Scientist: The target is glucose-1-phosphate cytidylyltransferase: MTTRLPVVILCGGKGTRLREETEFRPKPMILVGGRPLIWHIMKLYAHFGFTDFMLCLGYKGELIREYFFNYDWNHSDILLELGSKRVTRLRNSSRDEQNWRLWLIDTGQETFTGGRLKRLAPYLAESGSDLFFATYGDGVANIDIPSLLAFHLRHGKLATVTAVRPASRFGELGIEDGFVRHFQEKPQTSAGWINGGFFVLHRKVLDLIGGDETSFESEPLQQLSAMGELAVYCHEGFWQCMDTYRELELLNHLYSTGEVPWKVWE

The starting nanobody, numbered sequentially along its chain, is: QVQLQESGGGLVQPGGSLRLSCAASGSISNLLMIGWYRQVPGKERELVATILINGITNFADSARGRFTISRGNAKNTVYLQMNNLKPEDTAVYYCWSVDRWDVTKQTWGQGTQVTVSS

All structures and binding effects here are computed, not measured.

For the first trial, how do you rate N to Q at position 54 with I to M at position 56?

Colleague: Very harmful, by prediction. In the binder's CDR2, N54 grazes target H47, F48 and G49, while I56 rests against F48. The variant has no reliable pose. Longer side chains may fit poorly here, but neither mutation can be blamed alone. The starting design stays.

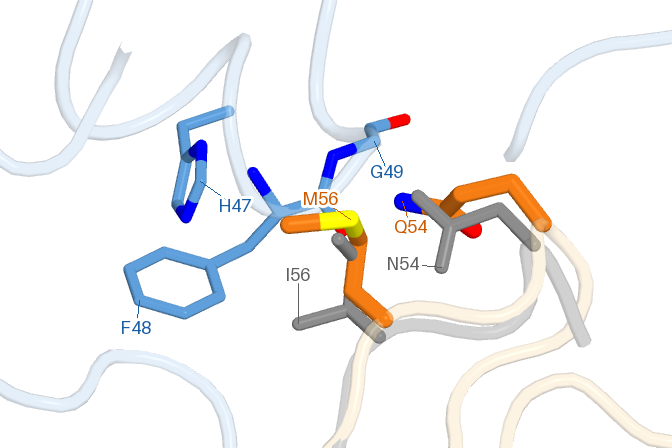
N to Q at 54 and I to M at 56 by target H47, F48 and G49, with old side chains gray, new ones orange and target residues blue. Each close-up shows one of several predicted models, with close polar atoms joined by dashes; the text follows the consensus of the predictions, so the two can differ.

Scientist: With L to Y at position 52, does the binder become less sticky?

Colleague: Yes, far less in the predictions. Binder L52, in CDR2, lies against target F48 and P146, a nonpolar surface suited to leucine. Tyrosine yields no dependable complex, perhaps because its ring and hydroxyl need too much room, and is dropped.

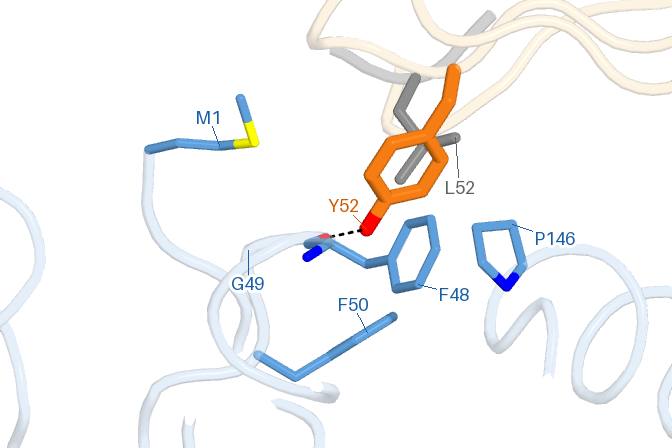
L to Y at 52 near target F48, F50 and P146.

Scientist: Could I to Q at position 56 boost affinity?

Colleague: No, predicted binding falls sharply. Binder I56 covers part of target F48, and with glutamine the binder finds no convincing placement. A flexible, polar side chain is probably a poor substitute against that ring. We keep isoleucine.

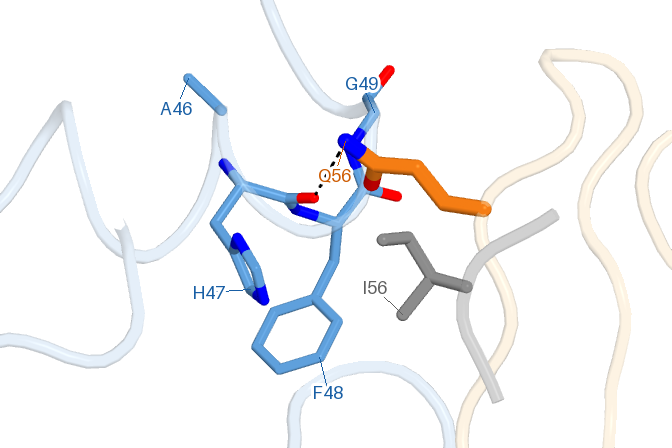
I to Q at 56 beside target H47 and F48.

Scientist: Does V to T at position 98, with V to N at position 103, damage the interface?

Colleague: Yes, modelled binding suffers badly. These CDR3 valines meet target leucines: V98 touches L153, and V103 touches L5 and L131. No trustworthy pose remains. Making both polar may weaken a greasy patch, though their effects cannot be separated. Neither is kept.

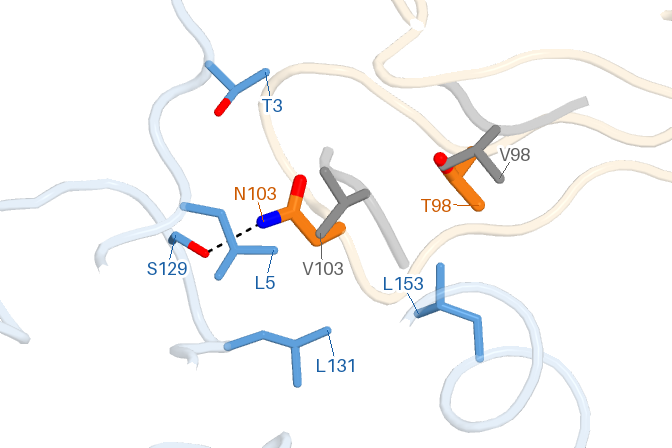
V to T at 98 and V to N at 103 near target L5, L131 and L153.

Scientist: Is binding enhanced by R to K at position 100?

Colleague: No, it is predicted to be essentially unaltered. Binder R100, in CDR3, leans on target M1, whereas lysine only brushes M1 and T3. The positive charge is preserved, and the closer contact seems dispensable. The starting design remains the best design so far.

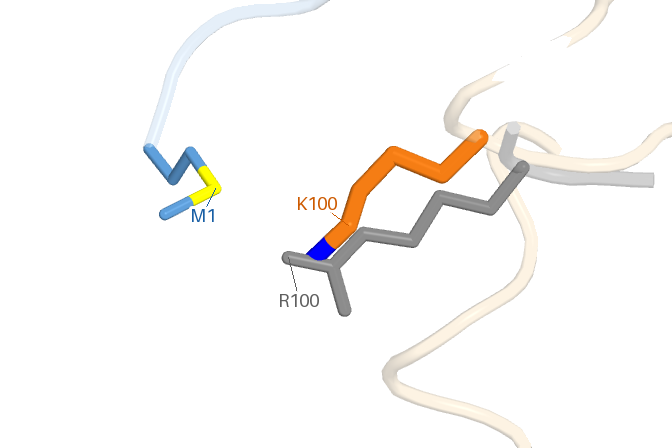
R to K at 100 near target M1.

Scientist: How do you rate T to V at position 50?

Colleague: Beneficial, the predictions say. Binder T50, in CDR2, has no consistent target contact, while valine lightly touches P146. Binder N58 also gains a hydrogen bond to target D144. Replacing a hydroxyl with a methyl may suit the neighbouring proline and help the loop settle. This becomes the best design so far.

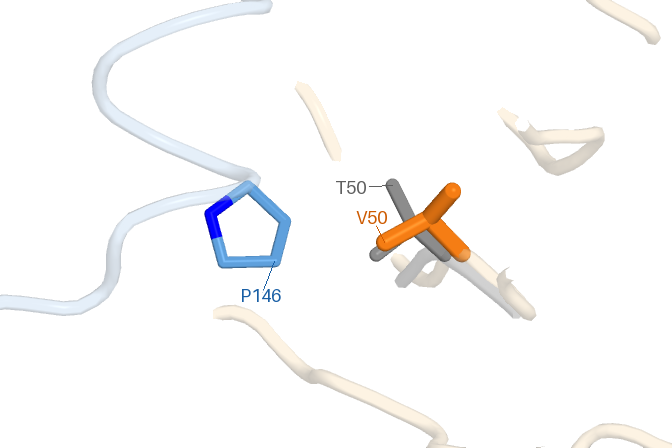
T to V at 50 beside target P146.

Scientist: With N to D at position 30, is the binder less sticky?

Colleague: No, about equally sticky by computation. Neither side chain at this CDR1 position holds a contact with the target, which may be why the charge is tolerated. The binder's framework Y37 loses its contact with target R154, at no evident cost. The mutation is not carried forward.

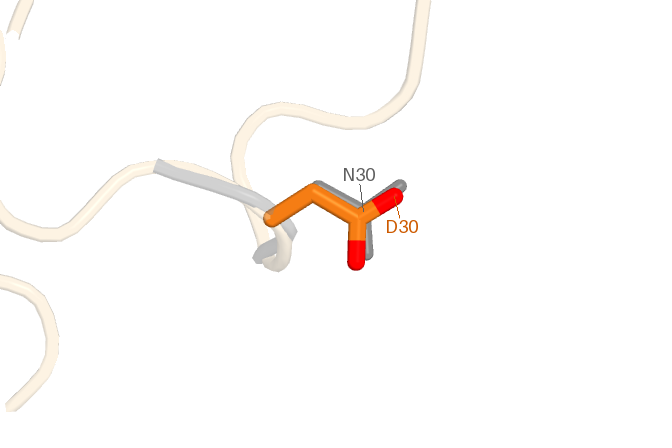
N to D at 30, with no target residue close enough to draw.

Scientist: Could V to T at position 103 boost affinity?

Colleague: No, predicted binding stays level. Binder V103 now touches target L131. Threonine, similar in shape, keeps that contact, reaches L153 and D130, and hydrogen bonds to D130.

Elsewhere, binder L52 trades target F48 for F50, and binder N54 moves its hydrogen bond from the backbone of H47 to that of F48. Binder I53 gains target T3, while W101 loses M1. Gains and losses may cancel, and burying a hydroxyl means giving up water. Valine stays.

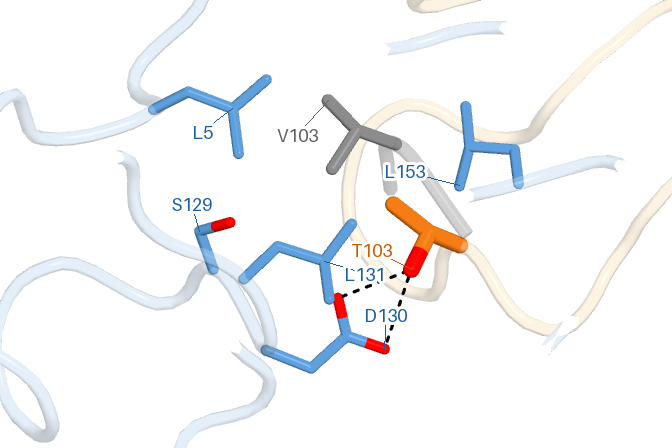
V to T at 103 near target D130, L131 and L153.

Scientist: Does L to K at position 32, with L to R at position 52, damage the interface?

Colleague: Yes, severely, according to the predictions. Binder L32, in CDR1, sits against target F50, and L52 against F48 and P146. The variant has no credible pose. Two positive charges probably suit this nonpolar surface poorly, although either might be responsible. Both leucines stay.

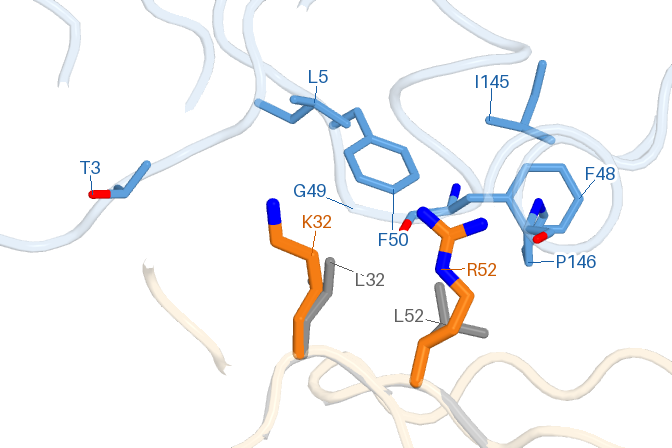
L to K at 32 and L to R at 52, overlaid on the earlier design's pose, near target F48, F50 and P146.

Scientist: Is binding enhanced by I to L at position 56 with V to I at position 103?

Colleague: No, it is predicted to be greatly diminished. Binder I56 contacts target F48 and V103 contacts L131, but the variant cannot be placed with confidence. Both positions remain hydrophobic, so shape may be the trouble: leucine moves a branch and isoleucine adds a carbon. Which matters is unresolved, and both are discarded.

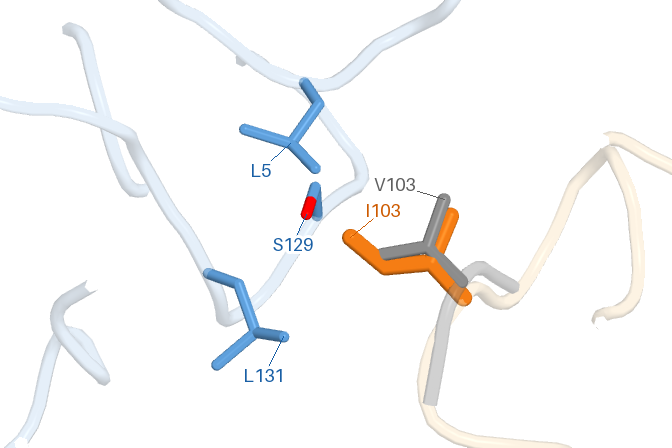
V to I at 103 near target L5, S129 and L131.

Scientist: How do you rate N to H at position 58?

Colleague: Strongly harmful, most likely, in the computed complex. Binder N58, in CDR2, hydrogen bonds to target D144, and histidine leaves no reliable pose. It can also donate a hydrogen bond, but its ring may be too bulky here. Asparagine stays.

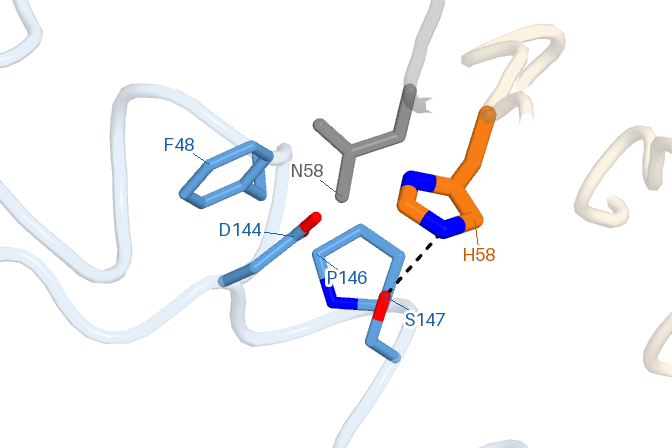
N to H at 58 near target D144, P146 and S147.

Scientist: With L to F at position 31 and I to V at position 56, does the binder become less sticky?

Colleague: No, it is predicted to become stickier. Binder position 31, in CDR1, makes no steady target contact with either side chain. V56 keeps target F48 and adds H47, while binder M33 gains target P146. Valine keeps isoleucine's branching next to the backbone and is shorter, which may let the loop sit closer. An indirect effect of F31 is also possible, so the pair shares the credit and enters the best design so far.

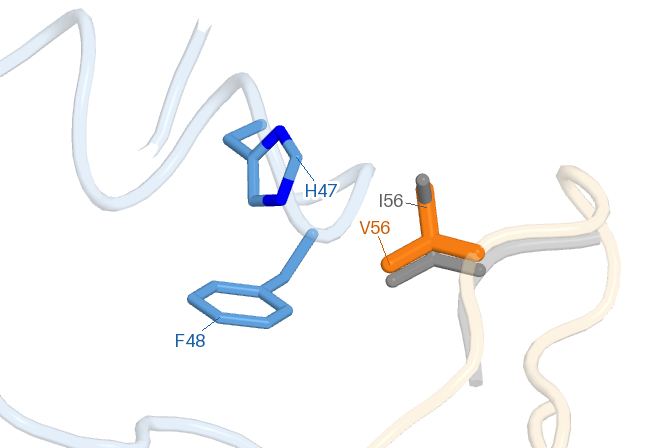
I to V at 56 beside target H47 and F48.

Scientist: Could Q to I at position 106 boost affinity?

Colleague: No, expected binding drops steeply. Binder Q106, in CDR3, lies against target L153 and hydrogen bonds to its backbone. Isoleucine keeps the contact but cannot make that bond, and binder T104 loses target L131. The bond plausibly anchors the loop, so glutamine stays.

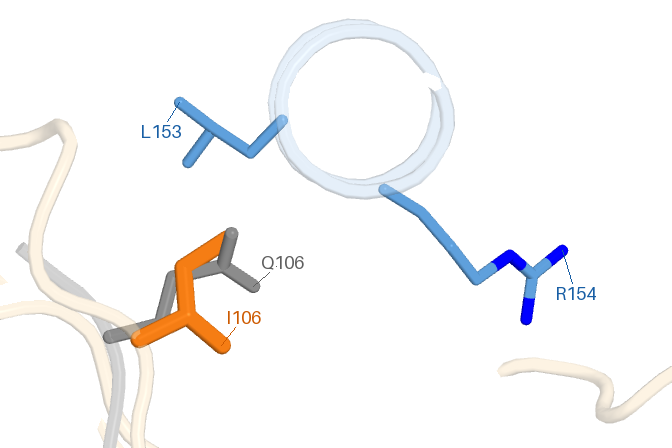
Q to I at 106 near target L153 and R154.

Scientist: Does N to S at position 58 damage the interface?

Colleague: No, it benefits predicted binding. In the best design so far, binder N58 touches target D144 and hydrogen bonds to S147. Serine instead hydrogen bonds to D144 and rests against P146. A small donor seems to reach the carboxylate without crowding the proline, consistent with the histidine result. It is kept.

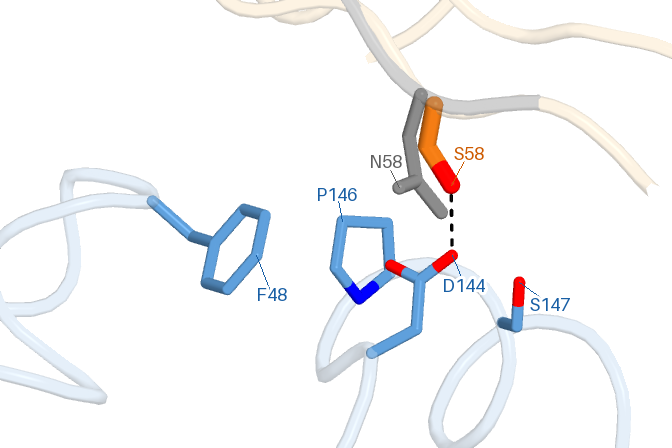
N to S at 58 near target D144, P146 and S147.

Scientist: Which design is best overall?

Colleague: The one with L to F at position 31, T to V at 50, I to V at 56 and N to S at 58. It is predicted to bind far better than the start, with a confidently modelled interface: QVQLQESGGGLVQPGGSLRLSCAASGSISNFLMIGWYRQVPGKERELVAVILINGVTSFADSARGRFTISRGNAKNTVYLQMNNLKPEDTAVYYCWSVDRWDVTKQTWGQGTQVTVSS

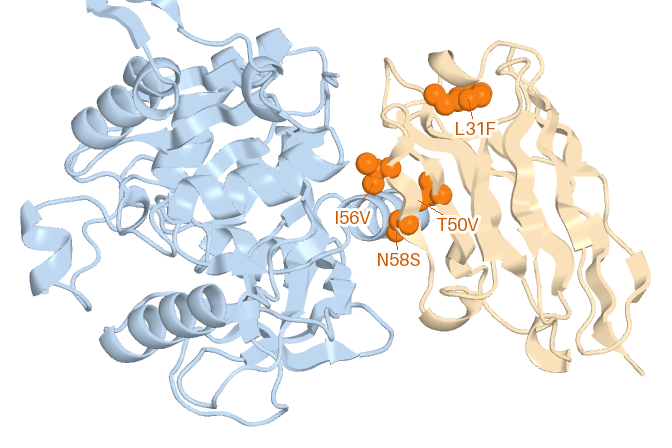
The final complex, with the target pale blue, the binder pale orange and side chains differing from the start as orange spheres.

Scientist: So what does this target want from a binder?

Colleague: The predictions favor closely fitting nonpolar side chains on two patches. Around target H47, F48, F50 and P146, these are binder L32, M33, L52 and V56, with valine preferred to threonine at 50. On target L5, L131, A150 and L153, they are binder W96, V98 and V103, though threonine is tolerated at 103.

They also favor well-placed hydrogen bonds: binder S58 to target D144, and binder N54 and Q106 to the backbones of target H47 and L153. They argue against large rings at 52 and 58, glutamine at 56, positive charges together at 32 and 52, and losing the hydrogen bond at 106.